# Side-chain changes in a minibinder against GrpE

Target, protein GrpE from Candidatus Nealsonbacteria: MTDKEDLKKELEECQKLKEEYLLGWKRERADFINFKKDEASRIERAVERTEEDIIEELLPVLDSIYLAEGVNPEDPCLEGVVKIKEMALNFFKKAGVEEIECLGKEFDPYCHEAVQMVDKPEEKDKIIEVIKRGYVFNGKVLRPAKVKVAK

Starting binder, 94 residues: NNDFLQEEQPFLDKEIVLLNFQFLFIFKKFEGVAKEIIKNPNSSNKKEYPKKIPNLAKELEEVTKKYDKVIKELKKVKKELKKEDKKELELLKS

The predicted pose of the binder on its target:
């Protein structure tokens, strides 16, 4: 075989290997892009689930603190407990939790639960008392507010 | 997917779960104090709660700072993972 024929065969083999490596590289890059996309979605879901779990477990604790404030607002121990309440509410704010508006608003069965109807015709269908606060997280009602409604 | 990356991600998820339990545990102790205030408005037993409150508030503040840091890091990692290299995408299409 001539030197020119040997060089042509080596060139063809090199070009074939180049194509194989390029296809392999393209496949690996596509897989990596898909992996990154899937991982970003997994992280987003994990953060949301963790925050929702904390928020739901904090609700009954907040209820107890609010009740303590109403029963004995002058208790010296309450000052420290109220500080902790404010820290929890700041966590709610950062996570995007909003308290459902109640007093003076019209009853809305989507976000309110009427636990008692009270004779007060001047304020018919309006919320006159909040028994237990309700909350919304990421557009979802975590729990409705328990209220007294005028009739 | 890649076992190495899978191991890194469970560490971050595990840390946030542990911080959540610490956070809720401390907050549950404050629920206990609130319940005693409701139950015993003039009780002399309340002397124990003033001594514990500053320490628990400090612990909760520390856990909250760690939690905020981990959440911020996870969101940063998420943002980096969503970045696209337009030049690389064009090469893959050709």
């Amino acid at each position: 075989m001539t030197d020119k024929e040997d060089l042509k065969k080596e060139l063809e083999e090199c070009q074939k290997l180049k194509e194989e490596y390029l296809l392999g590289w393209k496949r690996e890059r596509a897989d990596f892009i898909n992996f990154k996309k899937d991982e970003a979605s997994r992280i987003e879901r994990a953060v949301e689930r963790t925050e929702e779990d904390i928020i739901e477990e904090l609700l009954p604790v907040l209820d107890s603190i609010y009740l303590a404030e109403g029963v004995n607002p002058e208790d010296p121990c309450l000052e420290g407990v109220v500080k902790i309440k404010e820290m929890a509410l700041n966590f709610f704010k950062k996570a995007g939790v909003e308290e459902i508006e109640c007093l003076g608003k019209e009853f809305d069965p989507y976000c309110h639960e009427a636990v008692q109807m009270v004779d007060k015709p001047e304020e018919k269908d309006k919320i006159i008392e909040v028994i237990k606060r309700g909350y919304v997280f990421n557009g979802k009602v975590l729990r409705p507010a328990k209220v007294k409604v005028a009739k | 997917n890649n076992d190495f990356l899978q191991e890194e991600q469970p560490f971050l998820d595990k840390e946030i779960v542990l911080l959540n339990f610490q956070f809720l545990f401390i907050f549950k102790k404050f629920e206990g104090v609130a319940k005693e205030i409701i139950k015993n408005p003039n009780s002399s037993n309340k002397k124990e709660y003033p001594k514990k409150i500053p320490n628990l508030a400090k612990e909760l503040e520390e856990v909250t700072k760690k939690y905020d840091k981990v959440i911020k890091e996870l969101k940063k990692v998420k943002k980096e993972l969503k970045k696209e290299d337009k030049k690389e995408l064009e090469l893959l299409k050709s």

The site is almost entirely helical, apart from a target loop carrying N72 and D75. Both binder helices meet a hydrophobic surface that includes target I54, L58, V61, I84, M87 and F91, with charged target residues such as R29, R42 and K94 farther along the interface.

All structures and binding outcomes described here are computed, and none is measured. Each variant is compared with the parent sequence, the best design up to that point. Changes always refer to binder residues.

## D68->Q/L81->D

In the second helix, D68 forms a salt bridge with target K94, and L81 rests against target K36, E39 and A40. The variant ranks worse. Q68 reaches K94 without the charge pairing, and D81 makes no lasting contact. Either loss could be responsible.

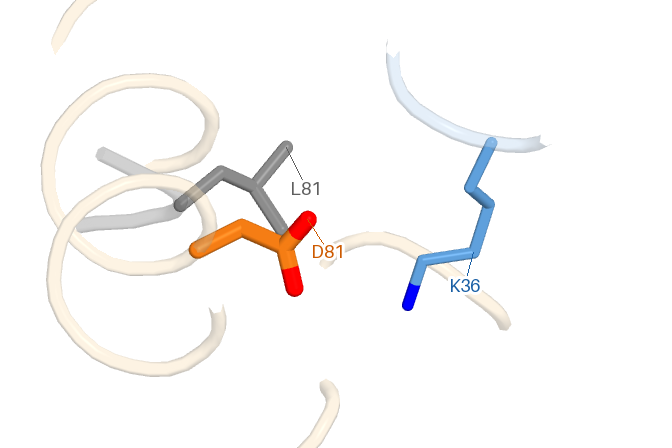
L81->D near target K36, with the old binder overlaid on the new pose; in close-ups the old side chain is gray, the new one orange and target residues blue. Here and below, any dashes link polar atoms that lie close in one sampled model; the description keeps to bonds found in a majority of the models.

## Q9->Y/V33->D

In the first helix, Q9 hydrogen-bonds to target E39 and R42, while V33 touches target V81. This pair gives a poorer predicted binder. Y9 lies against target I43, and D33 loses the V81 contact. A carboxylate beside a hydrophobic patch is a plausible cost, though its effect cannot be separated from the tyrosine's.

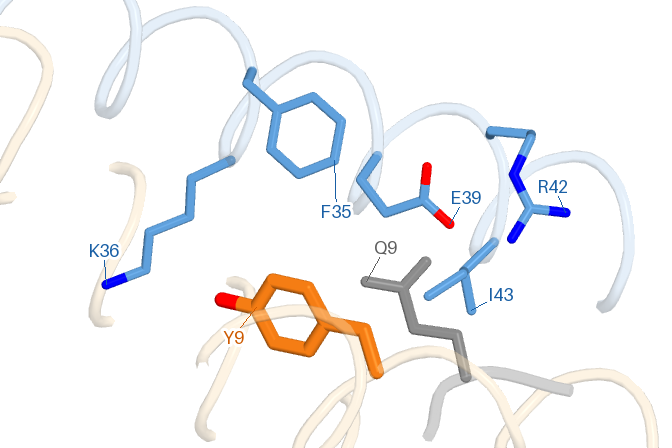
Q9->Y with target F35, K36, E39, R42 and I43.

## Q9->H/I37->P

Histidine replaces the hydrogen-bonding Q9, and proline replaces I37, which sits late in the first helix among target A68, D75, C77 and L78. The variant comes out behind in the prediction, and its placement on the target is uncertain. Proline lacks the amide hydrogen a helix needs, making it the likelier culprit, but histidine may contribute.

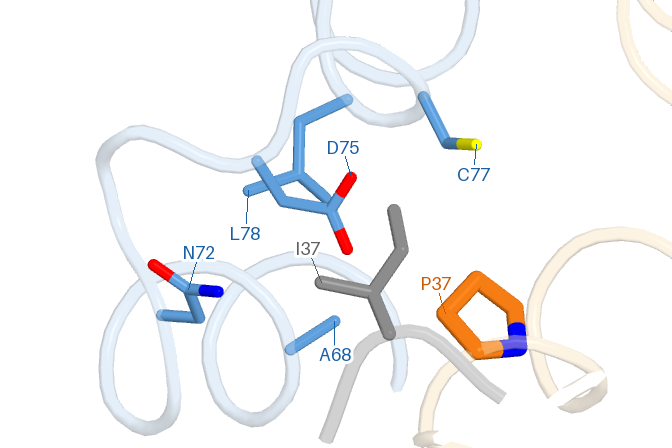
I37->P with target A68, N72, D75, C77 and L78.

## F27->H/V77->W

F27, in the first helix, lies against target L58, V61, I84 and A88; V77, in the second, meets target I43. The ranking is essentially unchanged. H27 keeps only the L58 and V61 contacts, W77 stays on I43, and binder L92 gains target A30. Both changes may be tolerated, or one may offset the other.

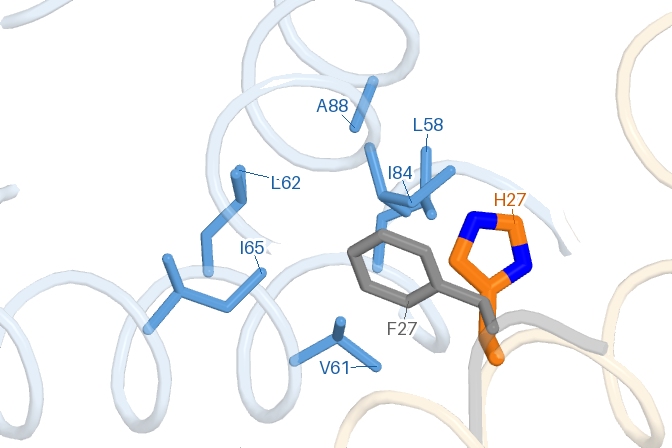
F27->H with target L58, V61, L62, I65, I84 and A88.

## N1->D/F23->L

The terminal N1 has no regular partner, and F23 in the first helix touches target I54. Predicted binding stays about level. D1 is also unengaged, while L23 meets target F91 instead of I54. Trading one hydrophobic contact for another may explain the lack of effect.

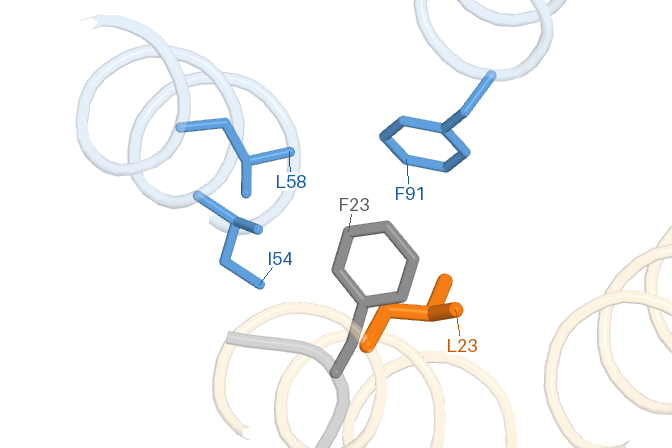
F23->L with target I54, L58 and F91.

## N1->Y/S94->Q

These changes fall at the binder's two ends, where N1 is free of the target and S94 makes a backbone hydrogen bond to target K26. The variant ranks about the same as the parent sequence. Neither new residue holds a contact, suggesting that the terminal hydrogen bond adds little.

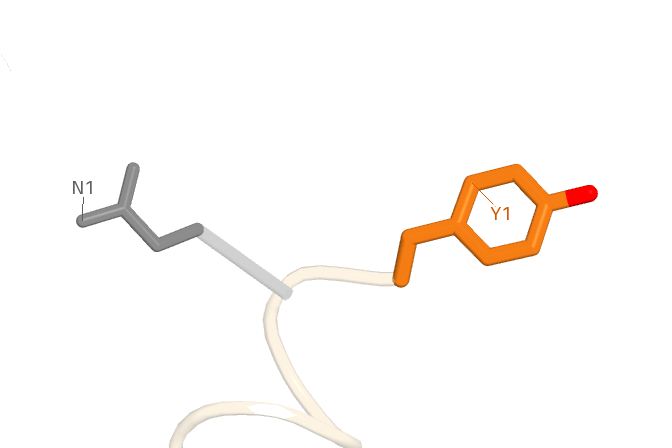
N1->Y, with the old binder overlaid on the new pose and no target residue near enough to draw.

## F23->L

F23, the neighbor of target I54, now becomes leucine on its own. Again the prediction shows no real difference. L23 turns to target F91, and binder D13 gives up its salt bridge with target R42 while gaining target I43. Position 23 appears to accept an aliphatic side chain as readily as a ring.

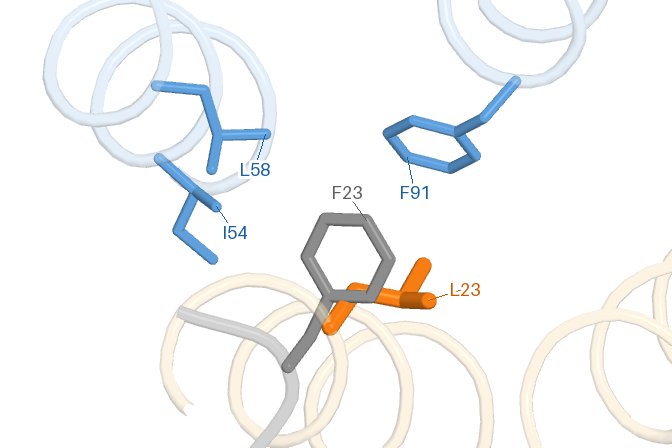
F23->L with target I54, L58 and F91.

## E31->L

E31 lies in the first helix against target V61. With leucine here, the design is predicted to bind more weakly, and no reliable binding arrangement emerges. Leucine might seem a natural partner for valine, so the contacts do not explain the result. Glutamate may suit a partly exposed position, offering methylenes to V61 and its charge to water.

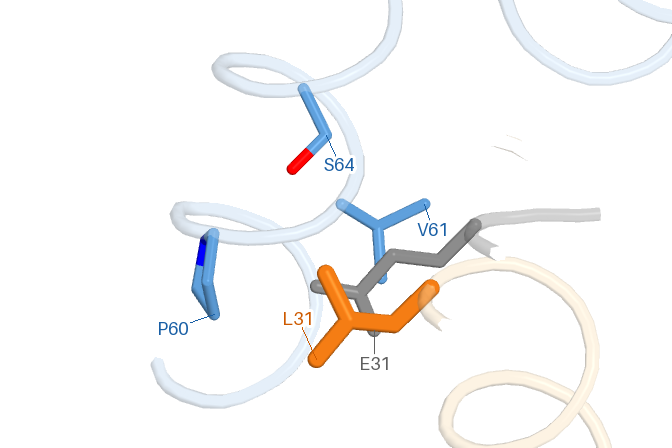
E31->L with target P60, V61 and S64.

## E31->D/A34->D

E31 touches target V61, and A34, one turn on, fits against target S64 and I65. The double aspartate variant ranks worse and cannot be placed with confidence. Aspartate keeps the charge at 31 but has less reach and favors helices less; at 34 it adds charge where a methyl group sat. Either could disturb the fit.

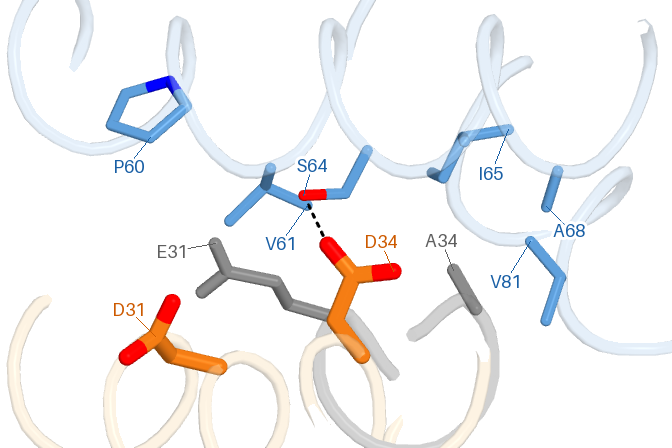
A34->D/E31->D with target P60, V61, S64, I65, A68 and V81.

## Q9->L/N20->A

Both positions are polar residues of the first helix: Q9 bonds to target E39 and R42, and N20 touches target T50 and I54. The variant is a better predicted binder and becomes the parent sequence. L9 meets target I43, and A20 retains I54. Both new residues are nonpolar and favor helices, and alanine removes an amide from beside a hydrophobic side chain. These are plausible benefits, but neither change is tested alone.

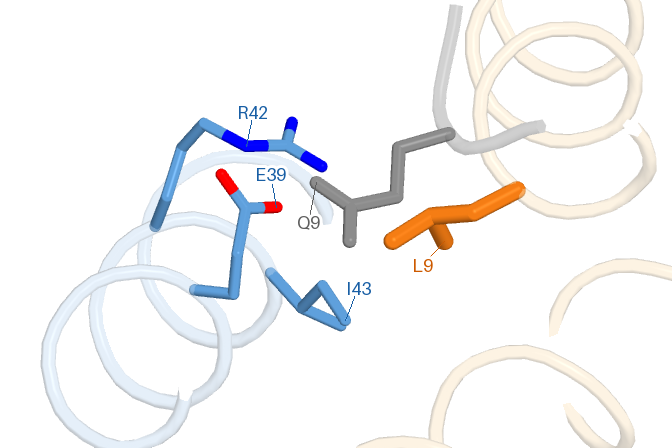
Q9->L with target E39, R42 and I43, the old binder overlaid on the new pose.

## E31->P

Proline now replaces E31, the helical residue beside target V61. The variant falls far behind in the prediction, with no dependable model of the complex. Proline probably distorts the helix between binder F27 and A34, both interface residues. Together with the leucine and aspartate variants, this suggests that position 31 wants a long, polar, helix-compatible residue.

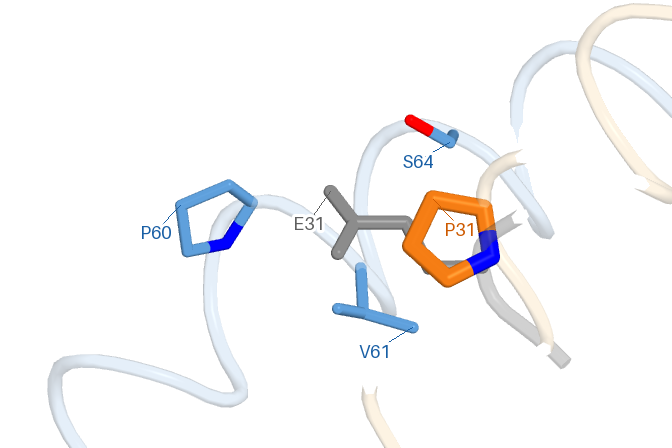
E31->P with target P60, V61 and S64.

## F30->H

F30, in the first helix, covers target V81 and I84. Histidine makes the design a poorer predicted binder. H30 retains only I84, and binder L24, L60 and Y67 lose contacts with target L58, I84 and F91, respectively. A smaller, more polar ring probably suits this hydrophobic surface less well.

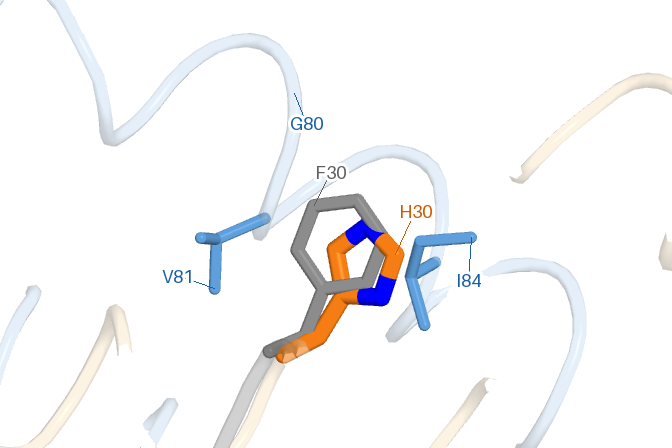
F30->H with target G80, V81 and I84.

## E84->Q

In the parent sequence, E84 of the second helix forms a salt bridge with target K36. Its neutral counterpart ranks worse. Q84 still hydrogen-bonds to K36 and also touches target I33. Because the two side chains are similar in size, the loss probably reflects the missing negative charge beside a basic stretch of the target.

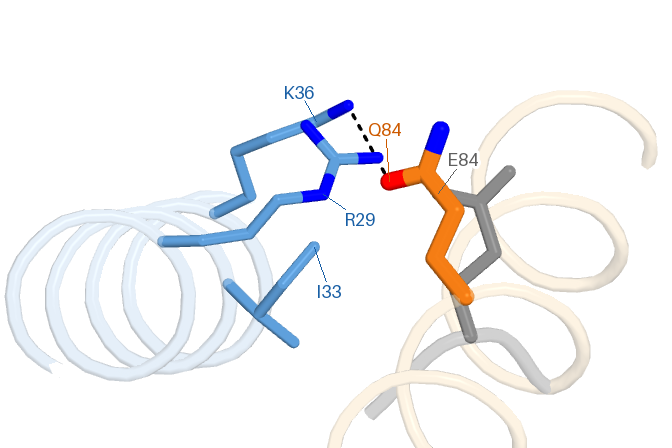
E84->Q with target R29, I33 and K36.

## I37->N/V77->I

I37 contacts target A68, N72, D75, C77 and L78, and binder V77 touches target I43. The variant comes out roughly even in the prediction, so the parent sequence stays. N37 only grazes target C77, and I77 has no consistent partner. The binder also repositions: its D13 leaves target R42 for I43 and V47, and its Q6 reaches target K36. These new contacts may compensate for those lost.

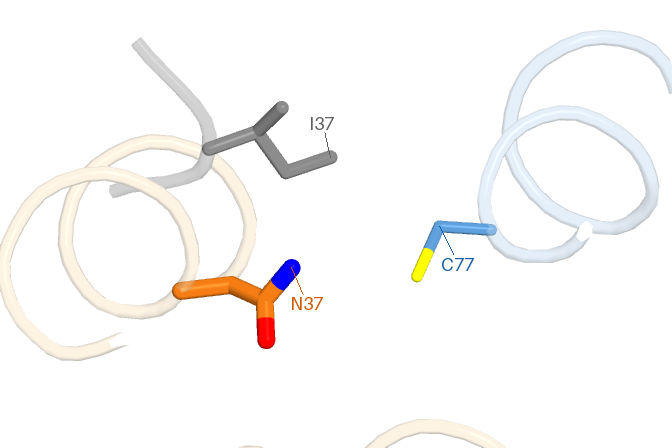
I37->N with target C77, the old binder overlaid on the new pose.

## I37->M

Methionine alone replaces I37, beside the target's N72 and D75 loop. The variant is predicted to bind more tightly and becomes the parent sequence. M37 lies against target D75, L78 and V81. The binder moves much as in the previous variant, and its L9 leaves target I43. Unlike asparagine, the long, flexible methionine keeps hydrophobic contact in this arrangement, which may account for the gain.

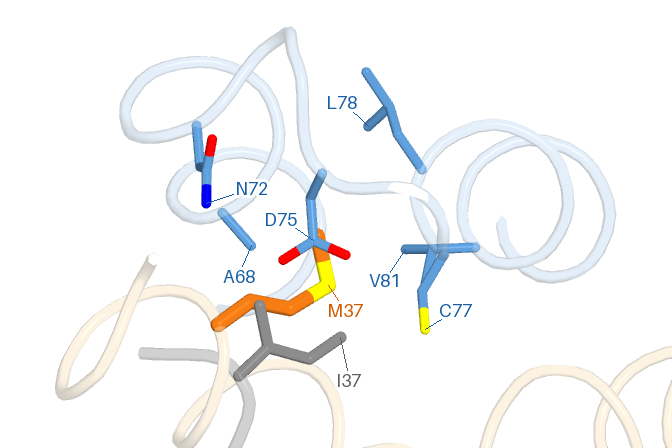
I37->M with target A68, N72, D75, C77, L78 and V81.

## I16->N/E48->K

I16 in the first helix now rests against target E51, while E48 in the second has no stable target contact. The variant ranks far worse. N16 hydrogen-bonds to E51 and K48 remains unengaged, but binder P50, I53 and L92 lose contacts with target C77, I84 and W25, respectively. Asparagine may weaken the helix, or the charge reversal may unsettle the binder; the contacts do not distinguish these possibilities.

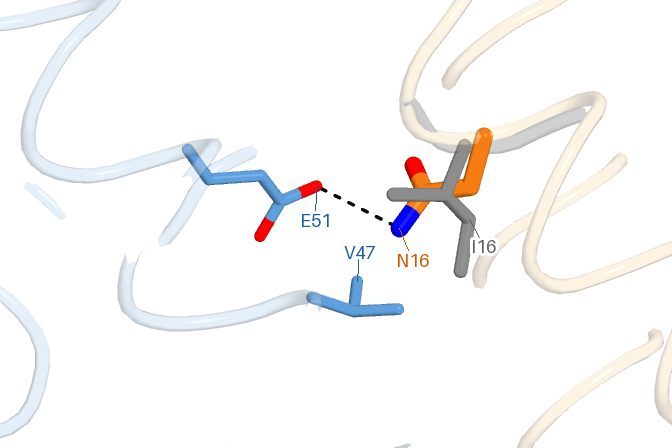
I16->N with target V47 and E51.

## A20->L

A20 presents a methyl group from the first helix to target I54. With leucine, the design is predicted to bind much more weakly. L20 reaches target E51, I54 and F91, yet binder V17 and A34 lose target V47 and S64, and binder P41 loses its backbone hydrogen bond to target N72. The bulkier side chain probably prevents the helix from seating closely along its length.

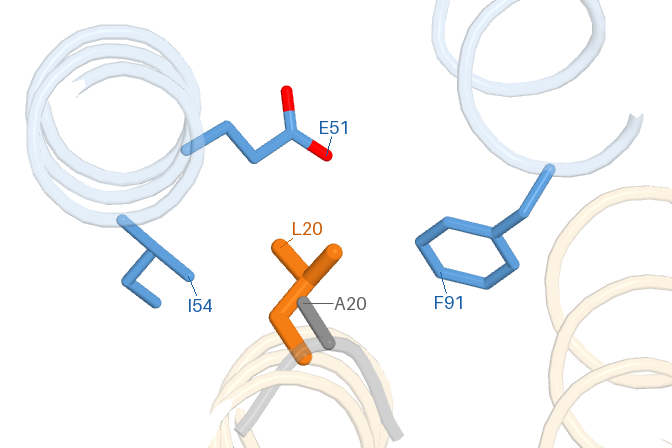
A20->L with target E51, I54 and F91.

## The final design

The best design carries Q9->L/N20->A/I37->M. It ranks far better than the starting binder, and its interface is predicted with confidence.

Final sequence: NNDFLQEELPFLDKEIVLLAFQFLFIFKKFEGVAKEMIKNPNSSNKKEYPKKIPNLAKELEEVTKKYDKVIKELKKVKKELKKEDKKELELLKS

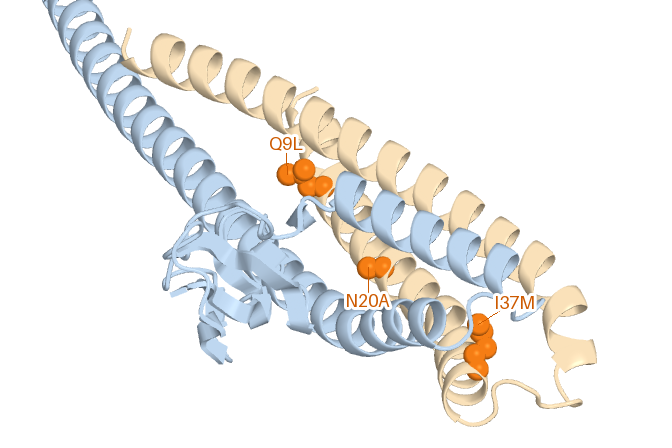
The final complex, with the target in pale blue, the binder in pale orange and side chains that differ from the start as orange spheres.

## What this target wants from a binder

The predictions favor a first helix that lays nonpolar side chains along the target's hydrophobic surface. Binder F23, L24, F27 and F30 together cover target I54, L58, V61, I84 and F91, supported by I53, L60 and Y67 from the second helix. Phenylalanine is preferred to histidine at 30. In the starting background, 23 accepts leucine, and 27 accepts histidine when paired with V77->W.

Fit appears to matter more than added contact. The predictions favor a small residue at binder position 20, against target I54, and methionine at 37, against target L78 and V81. Leucine at 9 is carried forward, but it has no lasting contact in the final model and its own contribution is unresolved.

Among the binder's charged residues, glutamate is favored at 31 and 84. The final model also pairs binder K28, K46, D68, K78 and E88 with target E57, D75, K94, E44 and R29, respectively, though none is tested alone. The chain ends appear permissive.

The predictions argue against proline in the first helix, leucine at 20 or 31, and neutralizing binder E84. Aspartate at nonpolar binder positions 33, 34 and 81, and the I16->N/E48->K pair, are also best avoided, with the caveat that these changes appear only in combination.